Nanobody variants against a bacterial N-acetyltransferase

The nanobody covers a surface of this bacterial N-acetyltransferase made up of a glycine-rich loop, the helix that follows it, a patch near the N-terminus and a charged helix toward the C-terminus. All structures and outcomes described here are computed predictions, and none has been checked by experiment.

Target sequence: MSNEGLEIRHHDEGSQGEYRAHLSNSDKIGRLTWKKRGENVRVADHTLVPKEIGGRGIAAALVDALIKDARQEGFKIVPQCSYVEKKFDEHPEWSDLRAL

Starting nanobody: EVQLVESGGGLVQPGGSLRLSCAASGFKISFYAMSWVRQAPGKGLEWIGRIYFFGKIDYNPSLKSLVTISRDNSKNTLYLQMNSLRAEDTATYYCARAGDDDGPDEIGELEYWGQGTTVTVSS

The two are predicted to dock like this:
Amino acid sequence: MSNEGLEIRHHDEGSQGEYRAHLSNSDKIGRLTWKKRGENVRVADHTLVPKEIGGRGIAAALVDALIKDARQEGFKIVPQCSYVEKKFDEHPEWSDLRAL
Amino acid sequence: EVQLVESGGGLVQPGGSLRLSCAASGFKISFYAMSWVRQAPGKGLEWIGRIYFFGKIDYNPSLKSLVTISRDNSKNTLYLQMNSLRAEDTATYYCARAGDDDGPDEIGELEYWGQGTTVTVSS
Repeated sequence: MSNEGLEIRHHDEGSQGEYRAHLSNSDKIGRLTWKKRGENVRVADHTLVPKEIGGRGIAAALVDALIKDARQEGFKIVPQCSYVEKKFDEHPEWSDLRAL
Repeated sequence: EVQLVESGGGLVQPGGSLRLSCAASGFKISFYAMSWVRQAPGKGLEWIGRIYFFGKIDYNPSLKSLVTISRDNSKNTLYLQMNSLRAEDTATYYCARAGDDDGPDEIGELEYWGQGTTVTVSS
């Protein structure tokens, strides 16, 4: 159940894309970017949350959106970003989604 | 001023249960990610789990079966319920919060810490 009006939007440009976290009370957005590798892999390469909206778990929400899409769409993830790699370590149940 | 005060530690027998509390002041816990961390004697810090402002909880997978994190926003208090305790769960338990100017929610830059409460599991 969300407080603060958090919304994750996904912008997919085909060969790359990003998830954007929007708060109803701020113009700042969190971002998680990815690049396509082959047909069925996304390389999660950057996670960025502006300081003004940090410390809340916004980056975790961005990763959750990526994981949800991976399960629905059938792609695997290379966690090139250290934050995403750490989230995979925290979630062994996601191991089937991890690519090398 | 941000302050965190843990309580509820003590001596407990193996197999027992204990609930720890973390009273927060100077901020609302509902607006931040809050963490529990422990340190056994002579060991490094071990992350237990984290509750995000939107209510999701992530746990250290090795501890997930032993612990439950919750909060009561009206009392501005974070809780750690521990069950089936073992001697290796003997540790000082801390609650912590990341700083306001933290960038990505890296696990790691917990800026505000309580003084800790000690749990001893012994026969």

Residues are numbered sequentially along each chain, without an antibody numbering scheme. Each trial makes its swaps in the binder, starting from the best design so far, and is judged against that design.

Trial 1 makes F54Y in CDR2, where the phenylalanine rests against target L6, G57 and A61. The result is a predicted gain, and the swap is kept. Tyrosine retains those contacts, reaches target E4 and hydrogen bonds to the backbone of G57 and A61, although binder F53 loses touch with target I58. The hydroxyl probably anchors a ring that already fits.

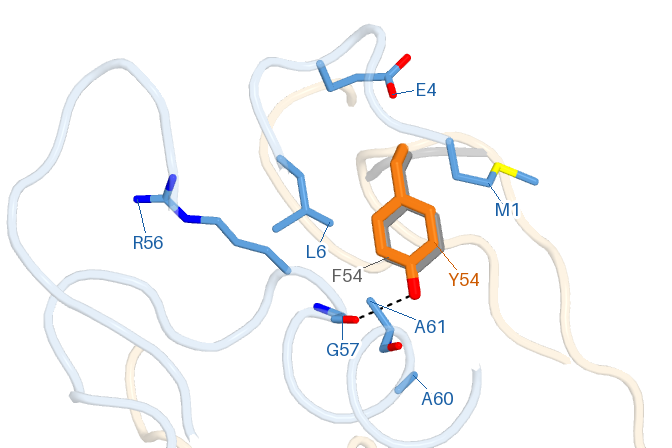
F54Y, with the old side chain in gray, the new one in orange and target residues, including E4, L6, G57 and A61, in blue. Here and below, any dashes link polar atoms that lie close in one sampled model; the discussion ignores those that don't recur across predictions.

Trial 2 is Y52Q/D58E. Binder Y52 lies against target G57 and A60 and hydrogen bonds to K87, while binder D58 forms a salt bridge with target K87 and a hydrogen bond with H91, close to E90. The modelled interface deteriorates sharply. The nanobody can no longer be placed reliably, and the effects of removing the ring and lengthening the acid cannot be separated.

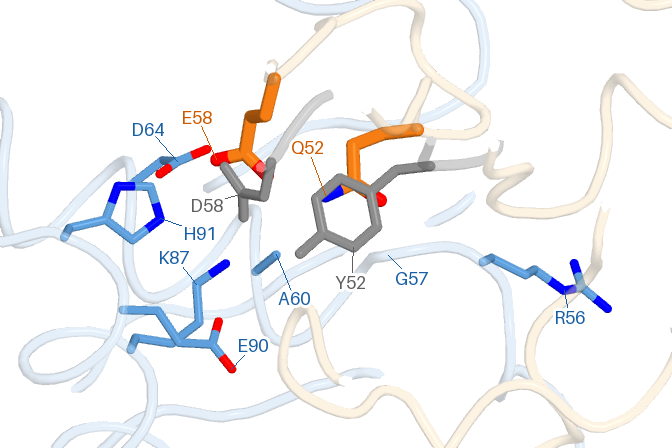
Y52Q/D58E beside target G57, A60, K87, E90 and H91.

Trial 3, Y52L/D100K, replaces the same tyrosine along with a CDR3 aspartate that grazes target K51 and G54. A large predicted loss follows, with no dependable binding geometry. Leucine cannot hydrogen bond to target K87, but the charge reversal may also contribute.

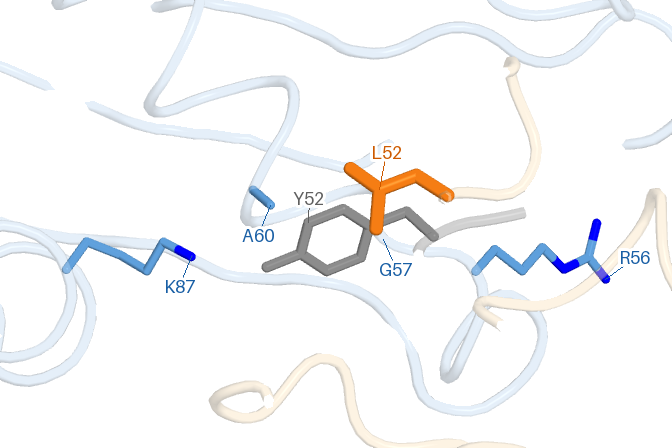
Y52L beside target R56, G57, A60 and K87.

In trial 4, Y54A replaces the tyrosine that contacts target E4 and L6 and bonds to the backbone of G57 and A61. This is predicted to diminish binding greatly. No clear pose emerges, plausibly because a methyl group supplies neither the ring's surface nor its hydroxyl.

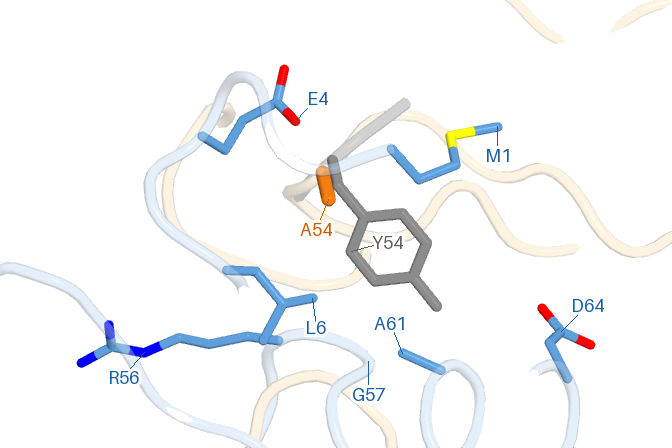
Y54A, laid onto the earlier design's pose, with target E4, L6, G57 and A61.

Trial 5 makes A33W in CDR1. The alanine sits against target R56, and its backbone hydrogen bonds to that of target G55. The predicted loss is large, and the nanobody's position becomes uncertain. Where two backbones approach so closely, there is probably no room for an indole.

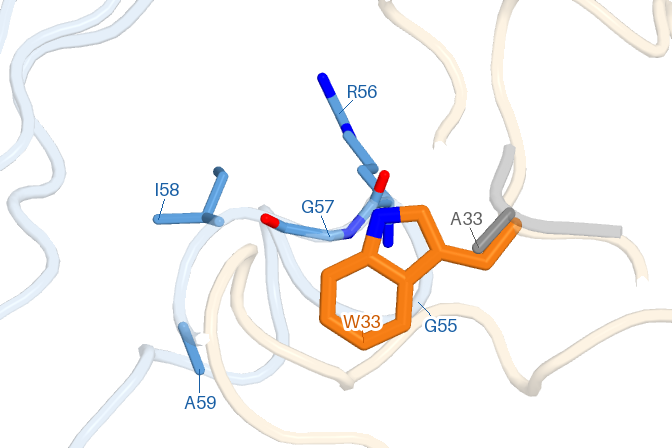
A33W, laid onto the earlier design's pose, with target G55 through A59.

Trial 6 combines Y52F/F53Y. Binder Y52 bonds to target K87, while binder F53 nestles among target E4, L6, L23 and R56 and shares a backbone hydrogen bond with R56. The modelled interface deteriorates badly, leaving no trustworthy pose. Both rings remain, so removing one hydroxyl, adding the other, or both appears poorly tolerated.

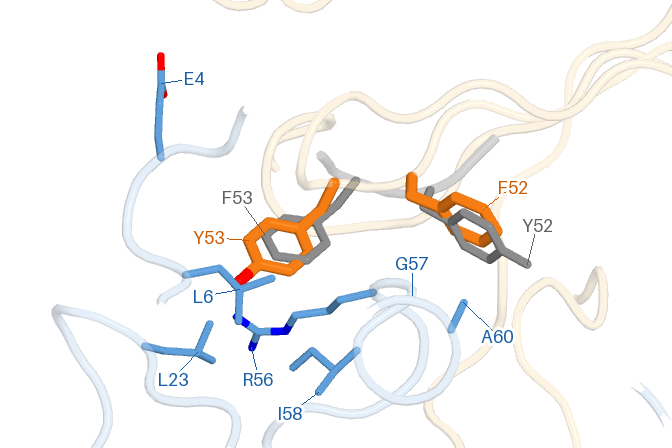
Y52F/F53Y among target E4, L6, L23, R56, G57 and A60.

Trial 7, F31E, changes a CDR1 phenylalanine that only brushes target R56. The modelled interface improves, and F31E joins F54Y in the best design so far. Glutamate makes equally marginal contact, so the contacts do not explain the gain. A polar side chain may simply suit this edge position better.

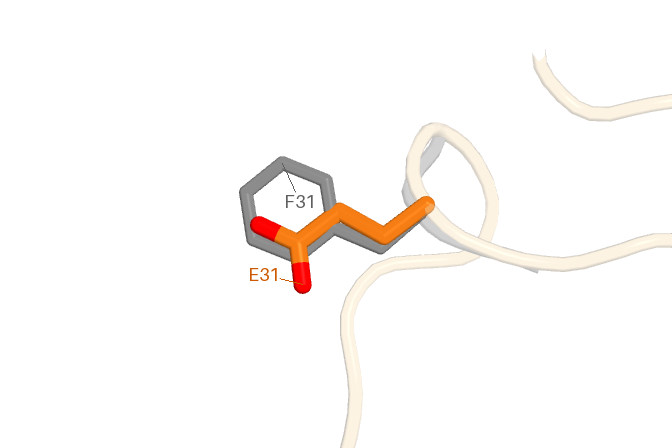
F31E, with no target residue close enough to be drawn.

Trial 8 is A33K/D105S. The alanine meets target G55 and R56, whereas the CDR3 aspartate has no consistent partner. The pair brings a large predicted loss and cannot be docked with confidence. Crowding at binder position 33 would agree with A33W, though the second swap prevents a firm assignment.

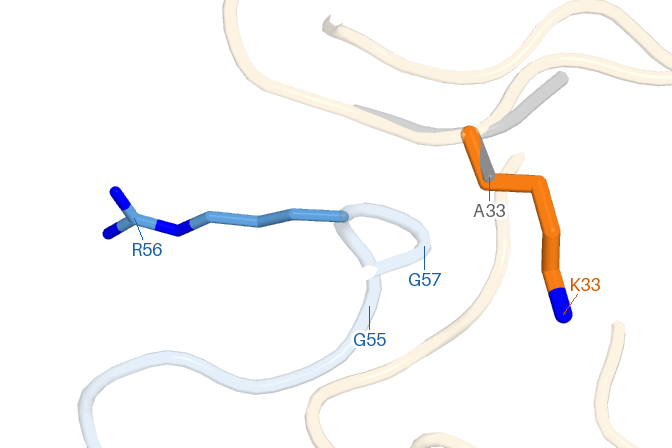
A33K beside target G55, R56 and G57.

In trial 9, Y54H replaces the tyrosine lying against target L6, G57 and A61. Binding is predicted to diminish steeply, and no reliable arrangement is found. Histidine's smaller, more polar ring probably cannot reproduce both the packing and the reach to the target backbone.

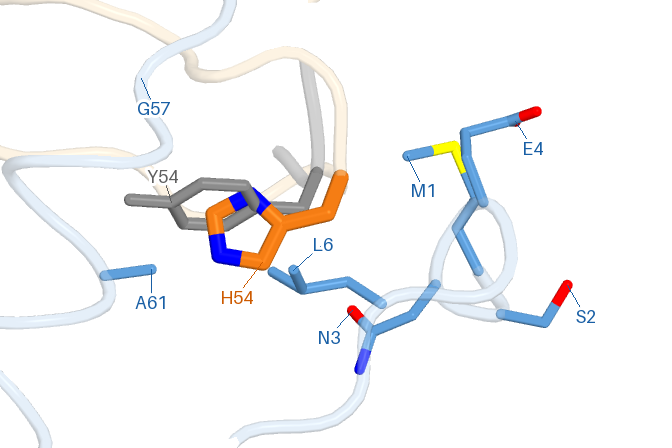
Y54H near target N3, E4, L6, G57 and A61.

Trial 10 makes D102L at a CDR3 aspartate in faint contact with target V49. Predicted binding is essentially unchanged, and the swap is not kept. Leucine settles against target T47 and Y83, so added nonpolar contact here does not appear to give a net benefit.

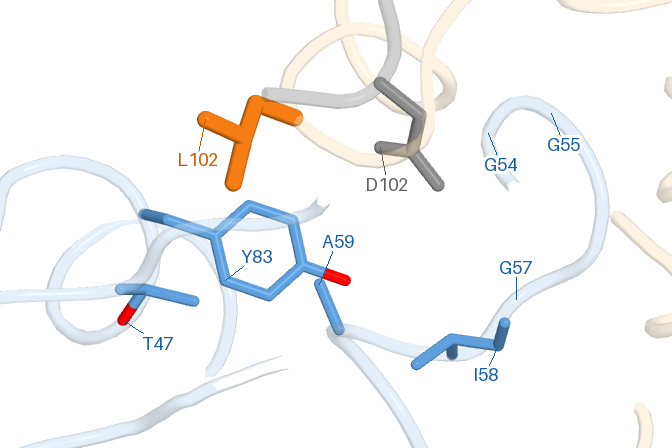
D102L with target T47, G55, I58, A59 and Y83.

Trial 11 is E31Q/D101F. The glutamate skims target R56, and the CDR3 aspartate holds no lasting contact. Together the swaps are predicted to boost binding, and both are carried forward. The new residues remain peripheral, with glutamine near target R56 and phenylalanine just reaching G55. However, binder D100 now rests on target K51, and binder D102 hydrogen bonds to the backbone of target G55 and I58. The gain may come from a better seated CDR3, but neither swap can be credited alone.

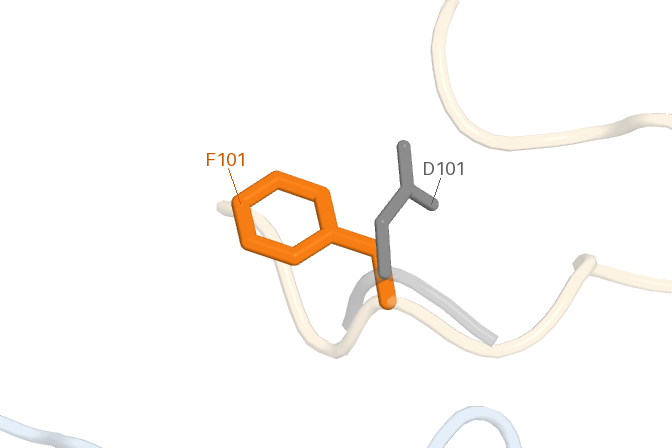
D101F, with no target residue near enough to show.

Trial 12, D58H, replaces the aspartate that pairs with target K87 and bonds to H91, near the like charge of E90. The modelled interface deteriorates severely. Histidine keeps the contacts with target H91, but the salt bridge disappears and binder W47 and P61 lose contact with target E90. Binder D102 gains a contact with target G54. The charge pair seems to matter more than any repulsion from E90.

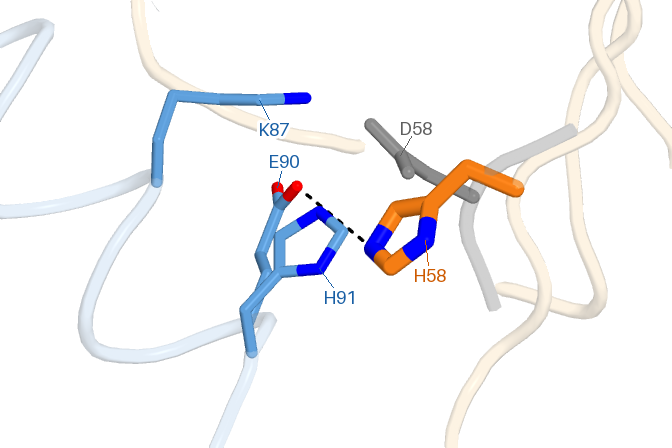
D58H beside target K87, E90 and H91.

Trial 13 makes Y52D at the tyrosine spanning target G57, A60 and K87. It gives a large predicted loss, with no settled pose. Although aspartate could in principle attract the lysine, it is probably too short and too polar to stand in for the ring.

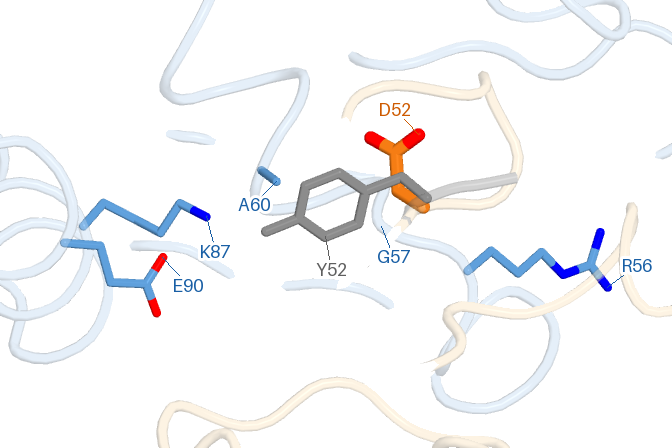
Y52D, laid onto the earlier design's pose, with target G57, A60, K87 and E90.

Trial 14 is Y54W. By now the tyrosine also touches target N3 and makes a backbone hydrogen bond to it, alongside its contacts with L6, G57 and A61. The swap is predicted to diminish binding greatly. Tryptophan covers the same residues but makes none of the hydrogen bonds. Binder Y32 and D102 gain contacts on the glycine-rich loop, while binder W47 and R50 release target E90 and binder D58 packs less against target H91. The larger ring may tilt the nanobody away from the charged helix.

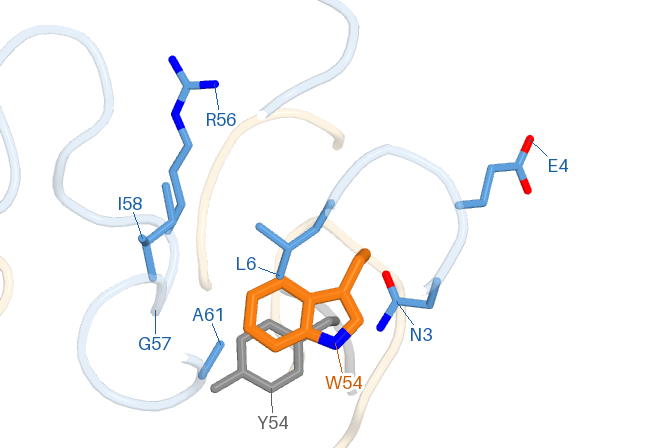
Y54W among target N3, L6, G57 and A61.

In trial 15, Y52R exchanges the tyrosine that covers target G57 and A60 and bonds to K87. The predicted loss is again large, and the placement is unresolved. Arginine would bring a positive charge near that lysine and put a flexible chain where the ring lay, either of which could be responsible.

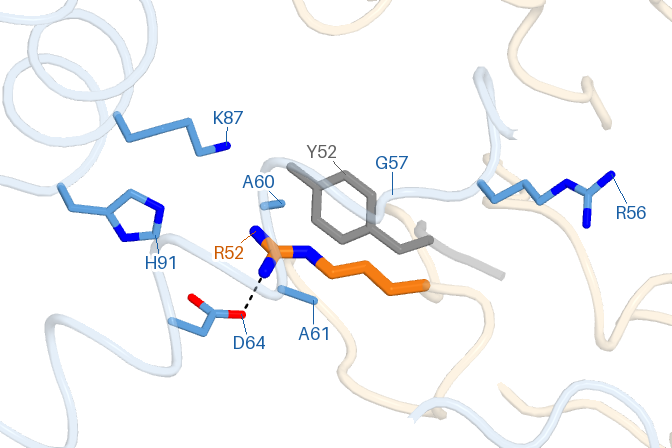
Y52R near target G57, A60, D64 and K87.

Trial 16 combines Y54F/P104G. The tyrosine engages target N3, L6, G57 and A61, and the CDR3 proline leans on target Y83 and K86. The modelled interface deteriorates. Phenylalanine loses target N3 and the hydrogen bonds, and glycine finds no stable partner. Binder F53 regains target I58, but binder D100 leaves target K51 and binder D102 loses its bonds to target G55 and I58. Trial 1 suggests that the missing hydroxyl contributes, and a looser CDR3 may add to the cost.

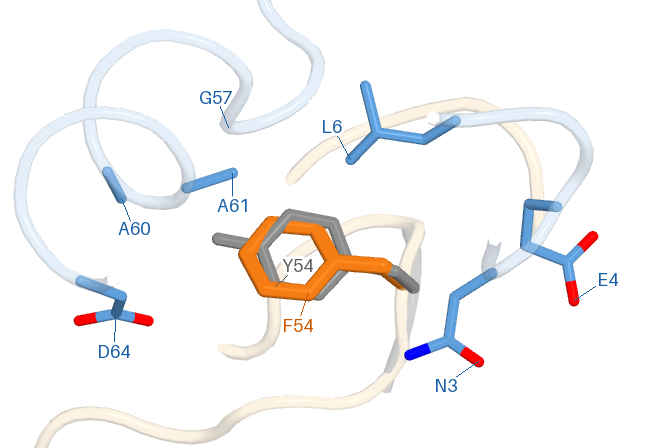
Y54F beside target N3, L6, G57 and A61.

Trial 17, F53T, changes the ring that lies among target E4, L6 and R56. A large predicted loss results, without a convincing pose. Threonine is probably too small to fill the space between the leucine and the arginine's aliphatic stem.

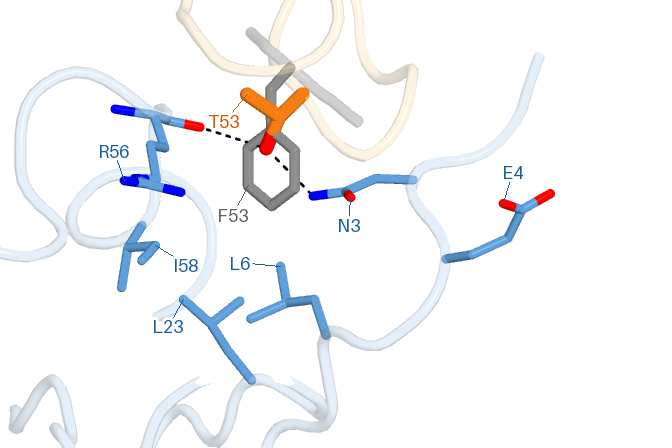
F53T with target E4, L6, L23, R56 and I58.

The best design overall comes from trial 11 and differs from the start by F31Q/F54Y/D101F. It shows a large predicted gain over the starting nanobody, and its interface is modelled with confidence.

Final nanobody: EVQLVESGGGLVQPGGSLRLSCAASGFKISQYAMSWVRQAPGKGLEWIGRIYFYGKIDYNPSLKSLVTISRDNSKNTLYLQMNSLRAEDTATYYCARAGDFDGPDEIGELEYWGQGTTVTVSS

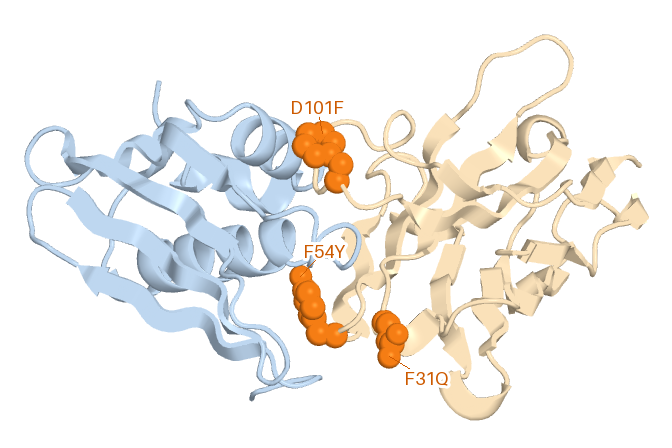
The whole final complex, with the target in pale blue, the binder in pale orange and the side chains that differ from the start as orange spheres.

Against this target, the predictions favor a binder built around the aromatic run in CDR2. Tyrosine at 52 covers target G57 and A60 while reaching K87, phenylalanine at 53 fits against target L6 and R56, and tyrosine at 54 combines packing with hydrogen bonds to the target backbone. They also favor a small residue at binder position 33, against the glycine-rich loop, and aspartate at 58, opposite target K87. At the rim, a polar residue appears to suit binder position 31. CDR3 adds support through D102 on the target backbone and P104 on target Y83 and K86, although their individual worth is less certain. Salt bridges from binder R50, K56 and E106 to target E90, D64 and K86, respectively, are present but are not probed by any swap.

The predictions argue against bulk at binder position 33, loss of the charge at 58 and replacement of the CDR2 rings, where even closely related aromatic side chains fare worse in the variants tried.